The target was a cupin type-2 domain-containing protein from Chloroflexota.

Target sequence, possibly a single domain of the protein: MVHCTLSPGSISQAVRHKSVEELWFIIQGSGQFWRKNANDSTIVKIAKGTSLNIPKNVDFQFRNDGNIELVAIIVTIPPWPGNNEAITSKGPWEVRNLQ

Starting nanobody (VHH), numbered sequentially along the chain: EVQLVESGGGLVQPGGSLRLSCTTSTSYSFFSDLGWYRQAPGKQRELVASIMNNVVKIYADSMKGRFTISRDNARNTVFLEMNNLTTEDTAVYYCNAGNYHSDDYGDEYWGQGTQVTVSS

Predicted starting complex, target first:
Amino acid sequence: MVHCTLSPGSISQAVRHKSVEELWFIIQGSGQFWRKNANDSTIVKIAKGTSLNIPKNVDFQFRNDGNIELVAIIVTIPPWPGNNEAITSKGPWEVRNLQ
Amino acid sequence: EVQLVESGGGLVQPGGSLRLSCTTSTSYSFFSDLGWYRQAPGKQRELVASIMNNVVKIYADSMKGRFTISRDNARNTVFLEMNNLTTEDTAVYYCNAGNYHSDDYGDEYWGQGTQVTVSS
């Protein structure tokens, strides 16, 4: 189980995971979350209390549209393997690093 | 050859603090993912903290609030500030760096590790 933070106005790198599924629980902040599989591509708004899952091999990207840190608790299933699990992909947004 | 060199480990008393550094032999702009892992005797290597694309910070739950990852691009260095240490933090700490690529290719590099020992 890990804590993930994204700075205000920042946009993550789009990726997919080779071997794990993730459960996400947003505990602070707001933004948008994109997921895509072979059949479907969705963007949803996220805020405190939002939960969602990311199956393995599903592309995803998230962004912080607020003015505070976006914070999520993430559980990986199976446990995170450590090495290079994330594979880069193309999402609907460009990566943006605002510090 | 890319080399990662950790430093800043050592012996510290419980409740103490340490700052680990990891310096790379190449420009920092080549690494999109930077992180710290640790391995205690008889345990599996575990994630401590990571920065992905200088944008997303990831912390293992047990390090929440005690450890801070940061980077200094000008010096090709990533840091781990460790506070309020306990004997359970005793481990070899490894720096890890990786690239990403749009075609899913990525390089991964590990340092040799630095020992952190928390003991009275």
């Amino acid at each position: 189980m890990v804590h993930c933070t994204l700075s205000p106005g920042s946009i993550s790198q789009a990726v997919r995971h080779k071997s794990v599924e993730e459960l996400w629980f947003i505990i602070q902040g707001s933004g948008q979350f994109w997921r895509k599989n072979a059949n479907d591509s969705t963007i949803v708004k996220i805020a405190k209390g939002t939960s969602l899952n990311i199956p393995k091999n599903v592309d995803f990207q998230f962004r912080n549209d607020g003015n505070i840190e976006l914070v999520a608790i993430i559980v990986t299933i199976p446990p995170w393997p450590g090495n290079n699990e994330a594979i880069t992909s193309k999402g609907p947004w460009e990566v943006r690093n605002l510090q | 050859e890319v080399q990662l060199v950790e430093s800043g480990g050592g012996l510290v008393q419980p409740g103490g603090s340490l700052r680990l550094s990891c310096t790379t032999s190449t420009s920092y702009s080549f690494f999109s993912d930077l992180g710290w892992y640790r391995q205690a005797p008889g345990k599996q290597r575990e994630l401590v903290a990571s920065i992905m694309n200088n944008v997303v910070k990831i912390y293992a739950d047990s390090m929440k609030g005690r450890f801070t990852i940061s980077r200094d691009n000008a010096r090709n260095t990533v840091f781990l500030e460790m506070n309020n240490l306990t004997t359970e933090d005793t481990a070899v700490y490894y720096c890890n760096a990786g690239n990403y690529h749009s075609d899913d290719y990525g390089d991964e590099y590990w340092g040799q590790g630095t020992q952190v020992t928390v003991s009275s």

All structures were computer models, and every effect on binding was predicted from them rather than measured.

## Design 1: edits in all three CDRs

With Asp33Ala/Asn54Asp/Ile58Met/Asp103Gly, the modelled interface improved over the starting nanobody, and this design became the parent. In CDR1, Ala33 packed against target Asn83, where the aspartate had made no steady contact. In CDR2, Asp54 hydrogen-bonded to target Asn97 and Gln99, while Met58 kept the isoleucine's packing on target Cys4 but not Val2. Gly103 in CDR3 only grazed target Ile87. Replacing an idle charge with a small side chain may have eased the approach to Asn83, although no edit was isolated.

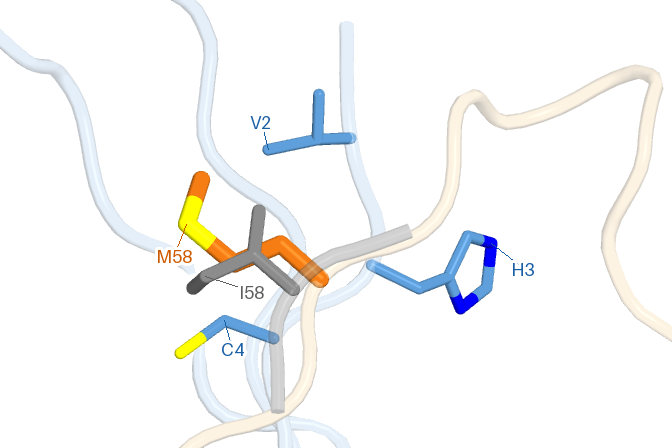
Ile58Met beside target Val2, His3 and Cys4, with the old side chain in gray, the new one in orange and target residues in blue. In every panel, a dashed line is a polar contact in that particular model; the description keeps to bonds found in a majority of the models.

## Design 2: positions 101 and 108

His101Pro/Glu108Asp was expected to be a weaker binder than the parent and was set aside. In CDR3, His101 had formed a backbone hydrogen bond with target Thr88, which disappeared with proline, a residue that lacks an amide hydrogen and restricts the chain. The shorter Asp108 still packed on target Asn84 but lost the bond to the backbone of Asn83. Either loss could have contributed.

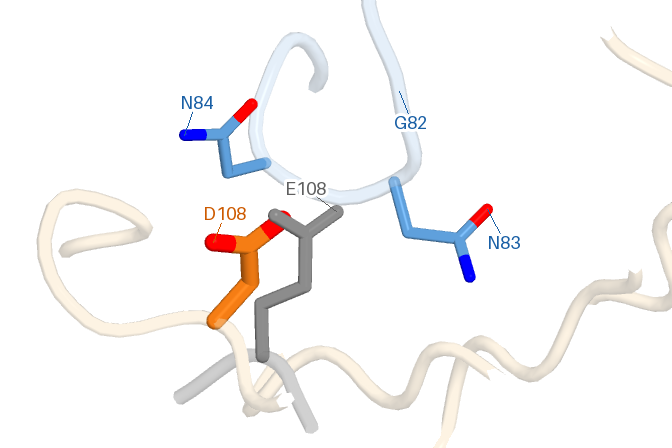
Glu108Asp near target Gly82, Asn83 and Asn84.

## Design 3: along CDR3

Gly98Ala/Ser102Leu/Tyr105Asp gave a predicted stronger binder, which became the parent. Each new side chain found a partner. The methyl group of Ala98 packed on target Asn83, Leu102 lay against target Thr88 and Ser89, which serine had scarcely reached, and Asp105 replaced an idle tyrosine with a salt bridge to target Lys18. Closer packing and complementary charge were both plausible sources of the gain.

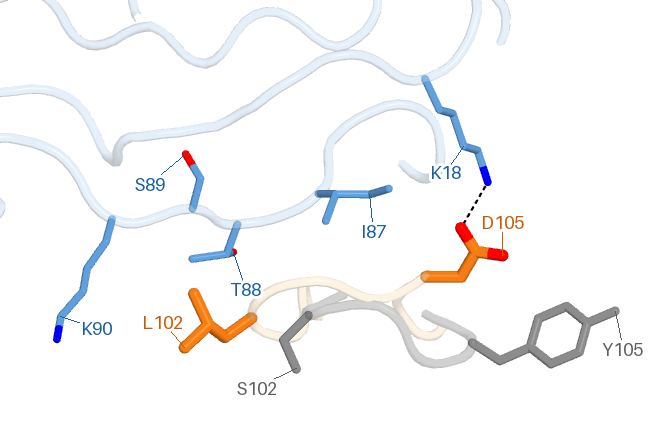
Tyr105Asp and Ser102Leu with target Lys18 and the stretch from Ile87 to Lys90.

## Design 4: CDR2 and CDR3 together

The modelled interface deteriorated sharply with Asp54Tyr/Val56Lys/Tyr100Phe/Asp105Gly, so the parent was kept. Lys56 brought a charge to the hydrophobic patch at target Cys4 and Phe62, where valine had packed on the aromatic ring. Phe100 lost the tyrosine's hydrogen bond to the backbone of target Asn83, Gly105 gave up the salt bridge, and Tyr54 remained peripheral. Burying the lysine may have been costly, but its share could not be separated.

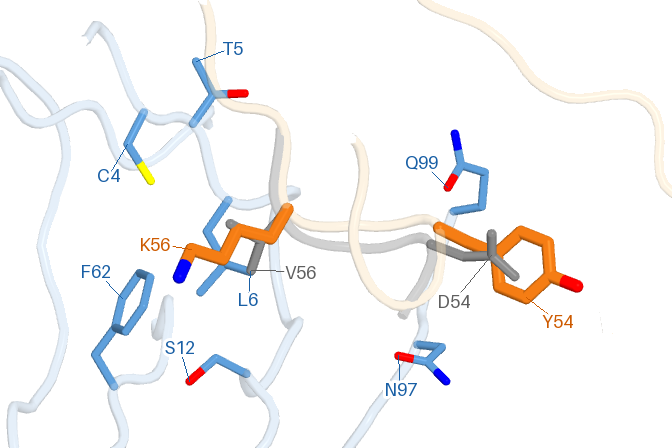
Val56Lys and Asp54Tyr near target Cys4, Phe62, Asn97 and Gln99.

## Design 5: arginines in CDR1 and CDR2

Leu34Arg/Asn53Arg left predicted binding about the same and was not carried forward. Leu34 had only brushed target Asn83, and Arg34 made no steady contact. Arg53, like the asparagine, stayed at the fringe of target Gln13 and Asn97. Neither charge found a partner.

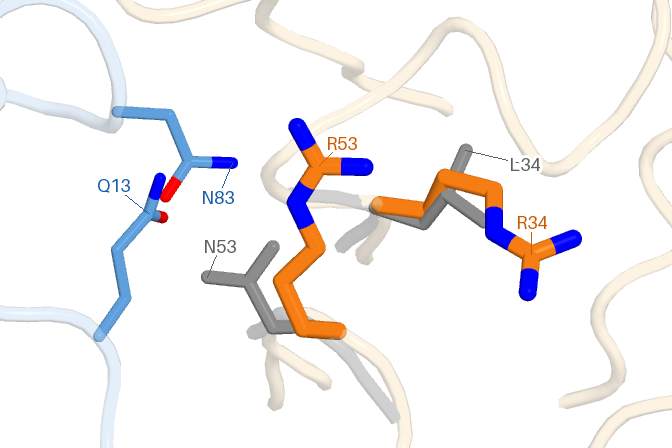
Asn53Arg and Leu34Arg near target Gln13 and Asn83.

## Design 6: the end of CDR3

Gly106Pro/Glu108Asp improved the modelled interface and supplied the next parent. Pro106 packed on target Asn84, which glycine had hardly touched, and may also have stiffened the loop. Asp108 traded the glutamate's bonds to the target backbone at Asn83 and Asn84 for one to the Asn84 side chain. Since Glu108Asp had also appeared in design 2, its effect apparently depended on, or was outweighed by, the accompanying changes.

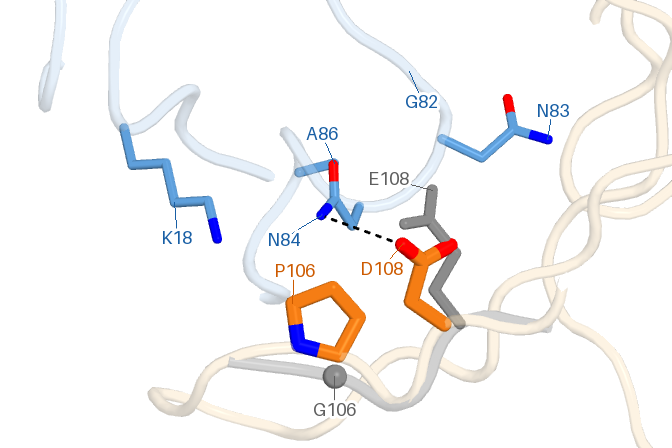
Glu108Asp and Gly106Pro around target Asn83, Asn84 and Ala86.

## Design 7: both sides of CDR2

Met52Asn/Tyr59His was expected to be a much weaker binder and was discarded. In the parent, Met52 packed on target Trp80, and Tyr59 paired through its backbone with target His3. The variant could not be placed reliably on the target, so its contacts were unknown. A polar asparagine may have suited the tryptophan poorly, or histidine may have unsettled the pairing strand.

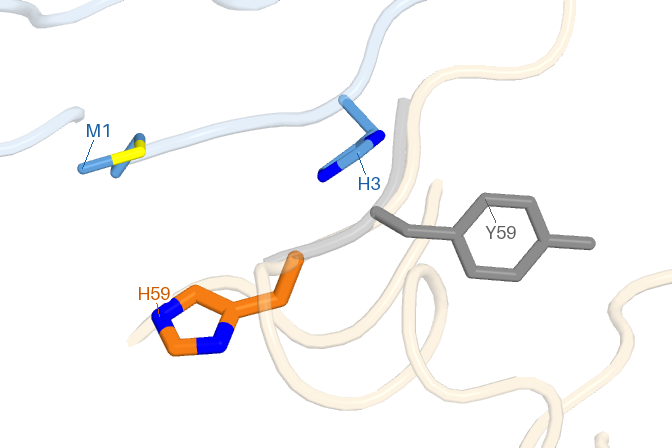
Tyr59His, laid onto the parent's pose, beside target Met1 and His3.

## Design 8: positions 99 and 100

With Asn99Lys/Tyr100Phe, the modelled interface was essentially unchanged in quality, and the parent stayed. Neither residue at binder position 99 engaged the target. Phe100 retained the packing on target Ala86 without the bond to the Asn83 backbone, suggesting that the tyrosine hydroxyl was dispensable and did not by itself explain design 4.

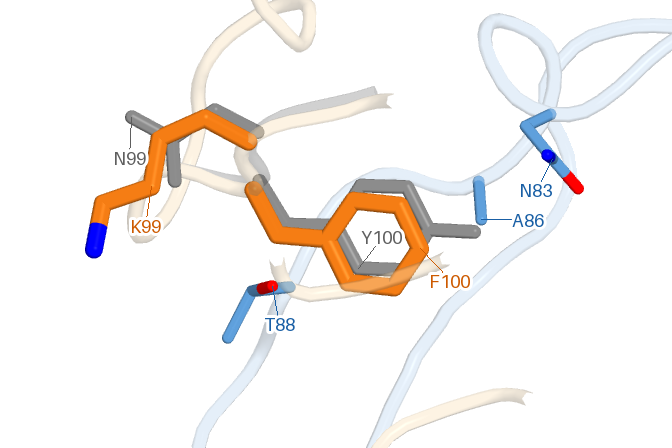
Tyr100Phe and Asn99Lys with target Asn83, Ala86 and Thr88.

## Design 9: positions 33 and 105

Ala33Asn/Asp105Glu was predicted to bind about as well as the parent and was not adopted. Asn33 packed on target Asn83 as alanine had. The longer Glu105 lost the salt bridge to target Lys18, while binder Tyr100 gained packing on target Gln13 and Val15. Either the bridge contributed little or the new contacts offset its loss.

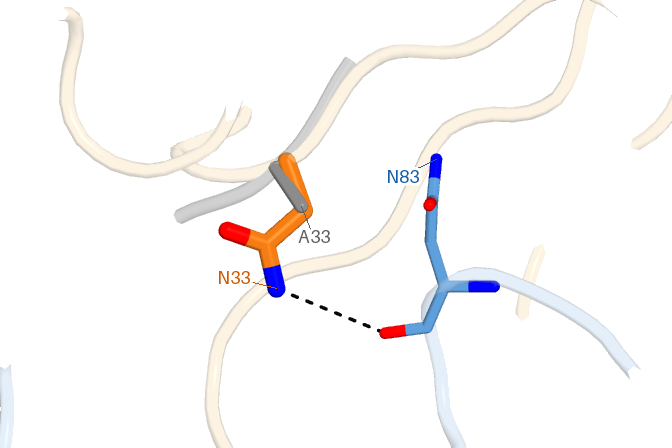
Ala33Asn beside target Asn83.

## Design 10: exchanging aromatic side chains

Predicted binding also held level with Val55His/Tyr100Thr/Gly103Phe, leaving the parent in place. His55 kept the contact with target Asn97 but lost valine's packing on Leu6 and Ser10 and its backbone bond with Ser7. Thr100 retained only faint contacts. In possible compensation, Phe103 packed on target Arg16 and Ser89 while preserving the backbone bond with Thr88.

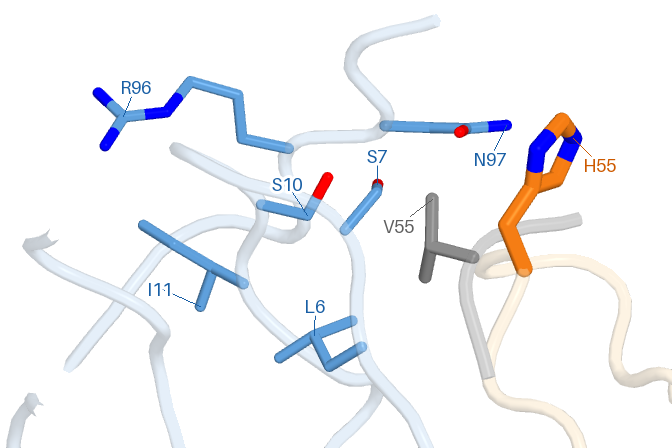
Val55His among target Leu6, Ser7, Ser10 and Asn97.

## Design 11: positions 50 and 106

Ser50Leu/Pro106Gly caused the modelled interface to deteriorate and was dropped. In CDR2, leucine could not replace the serine's hydrogen bond to target Asn83, and the return to glycine at 106 removed the packing on target Asn84. Together with design 6, this supported a role for the proline, though neither comparison isolated it.

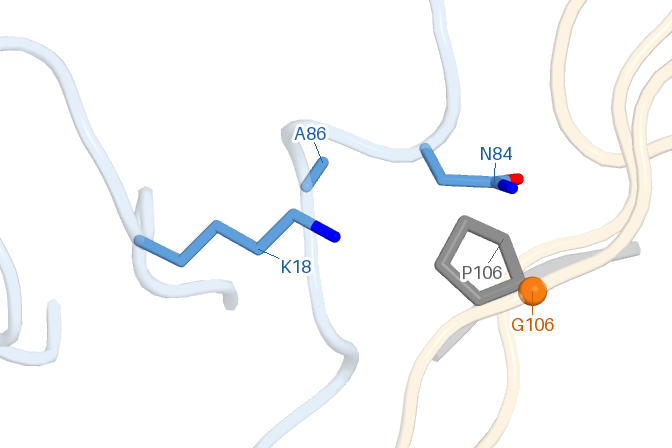
Pro106Gly near target Lys18, Asn84 and Ala86.

## Design 12: CDR2 and the base of CDR3

A far weaker binder was predicted for Asn53Tyr/Val55Asn/Asn96Tyr, and the parent was retained. No dependable binding pose emerged. Binder Asn53 had been peripheral and Val55 had packed on target Leu6, Ser10 and Asn97, but both positions had tolerated other edits. Suspicion therefore fell on binder Asn96, whose amide had bonded to both the backbone and side chain of target Asn83, an arrangement a bulky ring was unlikely to reproduce.

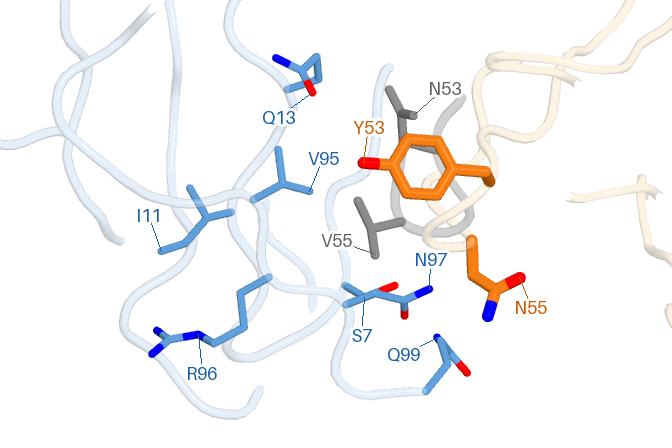
Val55Asn and Asn53Tyr, laid onto the parent's pose, near target Ser7, Gln13 and Asn97.

## Design 13: the CDR2 strand and CDR3

Met58Tyr/Tyr59His/Asp105Trp/Pro106Thr severely worsened the modelled interface and was not kept. Again the complex was too uncertain to assign contacts. The edits replaced the flexible methionine against target Val2, Cys4 and Trp80, the tyrosine paired with His3, and the partners of Lys18 and Asn84. Tyr59His was shared with design 7, although crowding by the new aromatic rings was also possible.

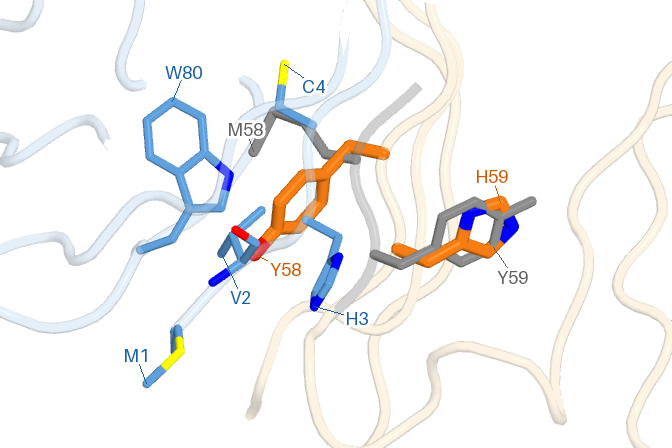
Met58Tyr and Tyr59His, laid onto the parent's pose, with target Val2, His3, Cys4 and Trp80.

## Design 14: positions 50, 100 and 104

Ser50Lys/Tyr100Phe/Asp104Ser was expected to bind much more weakly, so the parent stood. Lys50 lost the serine's bond to target Asn83 and made only slight contact there and at Trp80. Phe100 loosened from target Ala86, and Ser104, like aspartate, just brushed Ile87. Because Tyr100Phe had been tolerated in design 8, the long, charged lysine was the likelier cause.

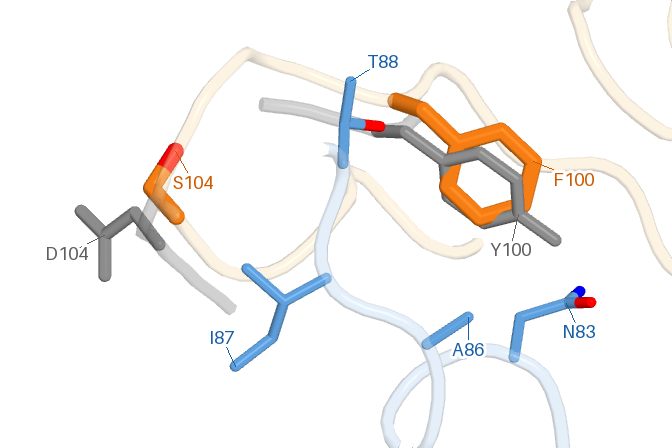
Tyr100Phe and Asp104Ser near target Asn83, Ala86, Ile87 and Thr88.

## Design 15: CDR1 and position 104

Phe31Leu/Ser32Asp/Asp104Glu was expected to be a stronger binder and became the parent. Direct contacts did not explain this: binder positions 31 and 32 had no steady partner before or after, and position 104 still only grazed target Ile87. Elsewhere, binder Met52 gained packing on target Gln13 and binder Asn53 a bond to target Asn97, while binder Ser50 lost its bond to Asn83. The edits may have acted by shifting the loops.

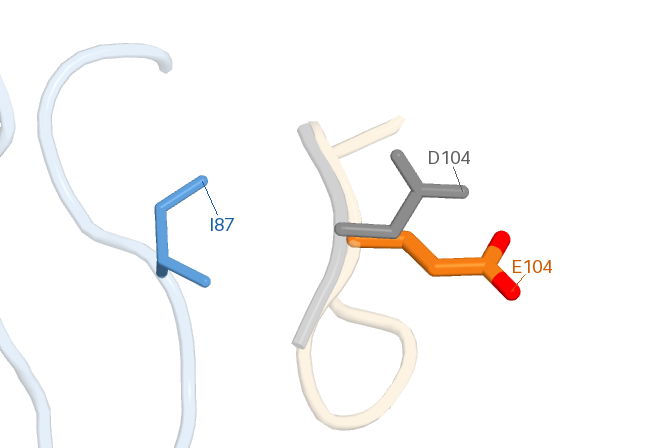
Asp104Glu beside target Ile87.

## Design 16: CDR1 and position 101

The modelled interface deteriorated with Tyr28Leu/Ser29Leu/His101Tyr, which was set aside. Binder positions 28 and 29 remained out of steady contact, and Tyr101 touched target Thr88 as lightly as histidine had. The visible loss was indirect, as binder Asn96 gave up its packing on target Asn83 and its bond to that residue's backbone.

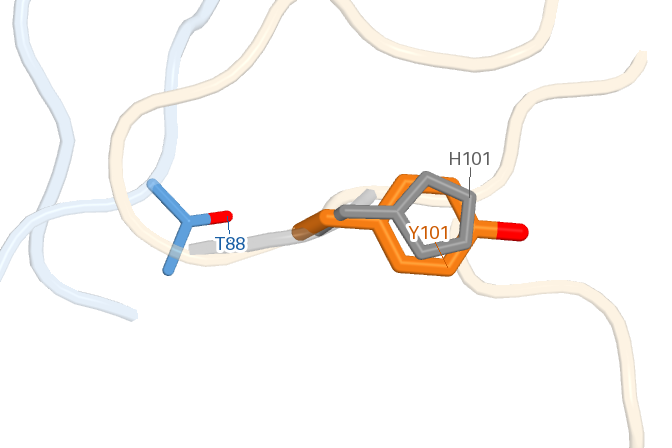
His101Tyr beside target Thr88.

## Design 17: positions 35, 59, 96 and 106

Gly35Leu/Tyr59Lys/Asn96Ser/Pro106Tyr gave a far weaker predicted binder and was abandoned. The model found no trustworthy pose. Leucine added bulk where glycine had lain near target Asn83, serine shortened the side chain bonded to that asparagine, and tyrosine replaced the proline on target Asn84. The partner of target His3 changed too, so no single cause could be identified.

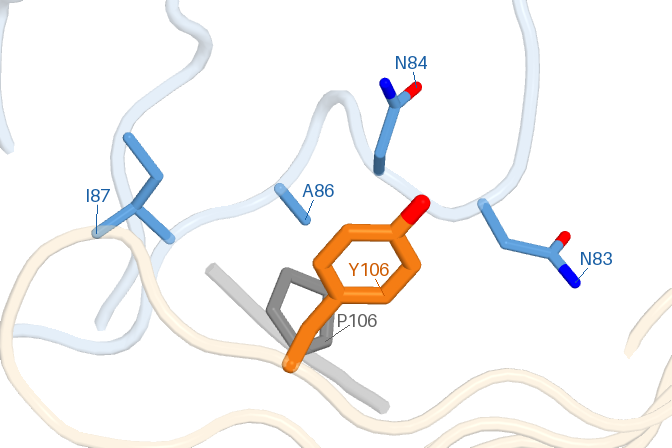
Pro106Tyr with target Asn83, Asn84, Ala86 and Ile87.

## Design 18: positions 28 and 101

Tyr28Leu/His101Tyr was expected to be a weaker binder, and the parent remained. Leu28 again had no steady contact and Tyr101 only skimmed target Thr88. Binder Asn96 once more lost its bond to the target Asn83 backbone, and binder Leu102 lost its backbone bond to Thr88. Ser29Leu was thus unnecessary for the decline in design 16, though the other two edits remained unseparated.

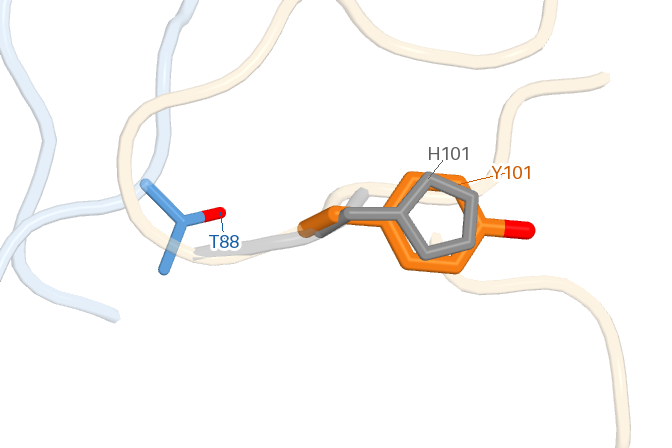
His101Tyr next to target Thr88.

## What the predictions favored

The best overall was design 15, which also carried the edits of designs 1, 3 and 6. It had a confidently modelled interface and was expected to bind far more strongly than the starting nanobody.

Final sequence: EVQLVESGGGLVQPGGSLRLSCTTSTSYSFLDALGWYRQAPGKQRELVASIMNDVVKMYADSMKGRFTISRDNARNTVFLEMNNLTTEDTAVYYCNAANYHLGEDPDDYWGQGTQVTVSS

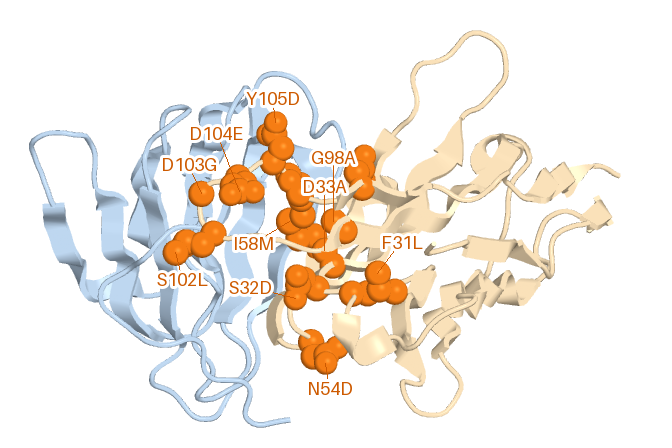
The final complex, with the target in pale blue, the binder in pale orange and side chains that differ from the start as orange spheres.

The predictions favored a binder that paired with the target's N-terminal segment, from Met1 to Ser7, through the backbones of Val55, Lys57, Tyr59 and Asp61. Hydrophobic side chains supported this pairing, with binder Val56 on target Phe62 and binder Met58 on target Cys4, while framework Tyr37 and Leu47 covered target Trp80.

Around target Asn83 and Asn84, they favored compact side chains: small residues at binder positions 33 and 50, a hydrogen-bonding asparagine at 96, proline at 106 and, alongside it, aspartate at 108. Binder Leu102 and Gly103 held target Thr88 through backbone bonds. The salt bridge from binder Asp105 to target Lys18 appeared replaceable, as did the tyrosine at binder position 100.

The changes to avoid, inferred only from combined edits, were bulk at binder position 50, lysine at 56, and replacement of Asn96, His101 or Pro106. Every design that altered Tyr59 also lost its modelled pose, so the predictions favored keeping that side chain even though its bond to the target ran through the backbone.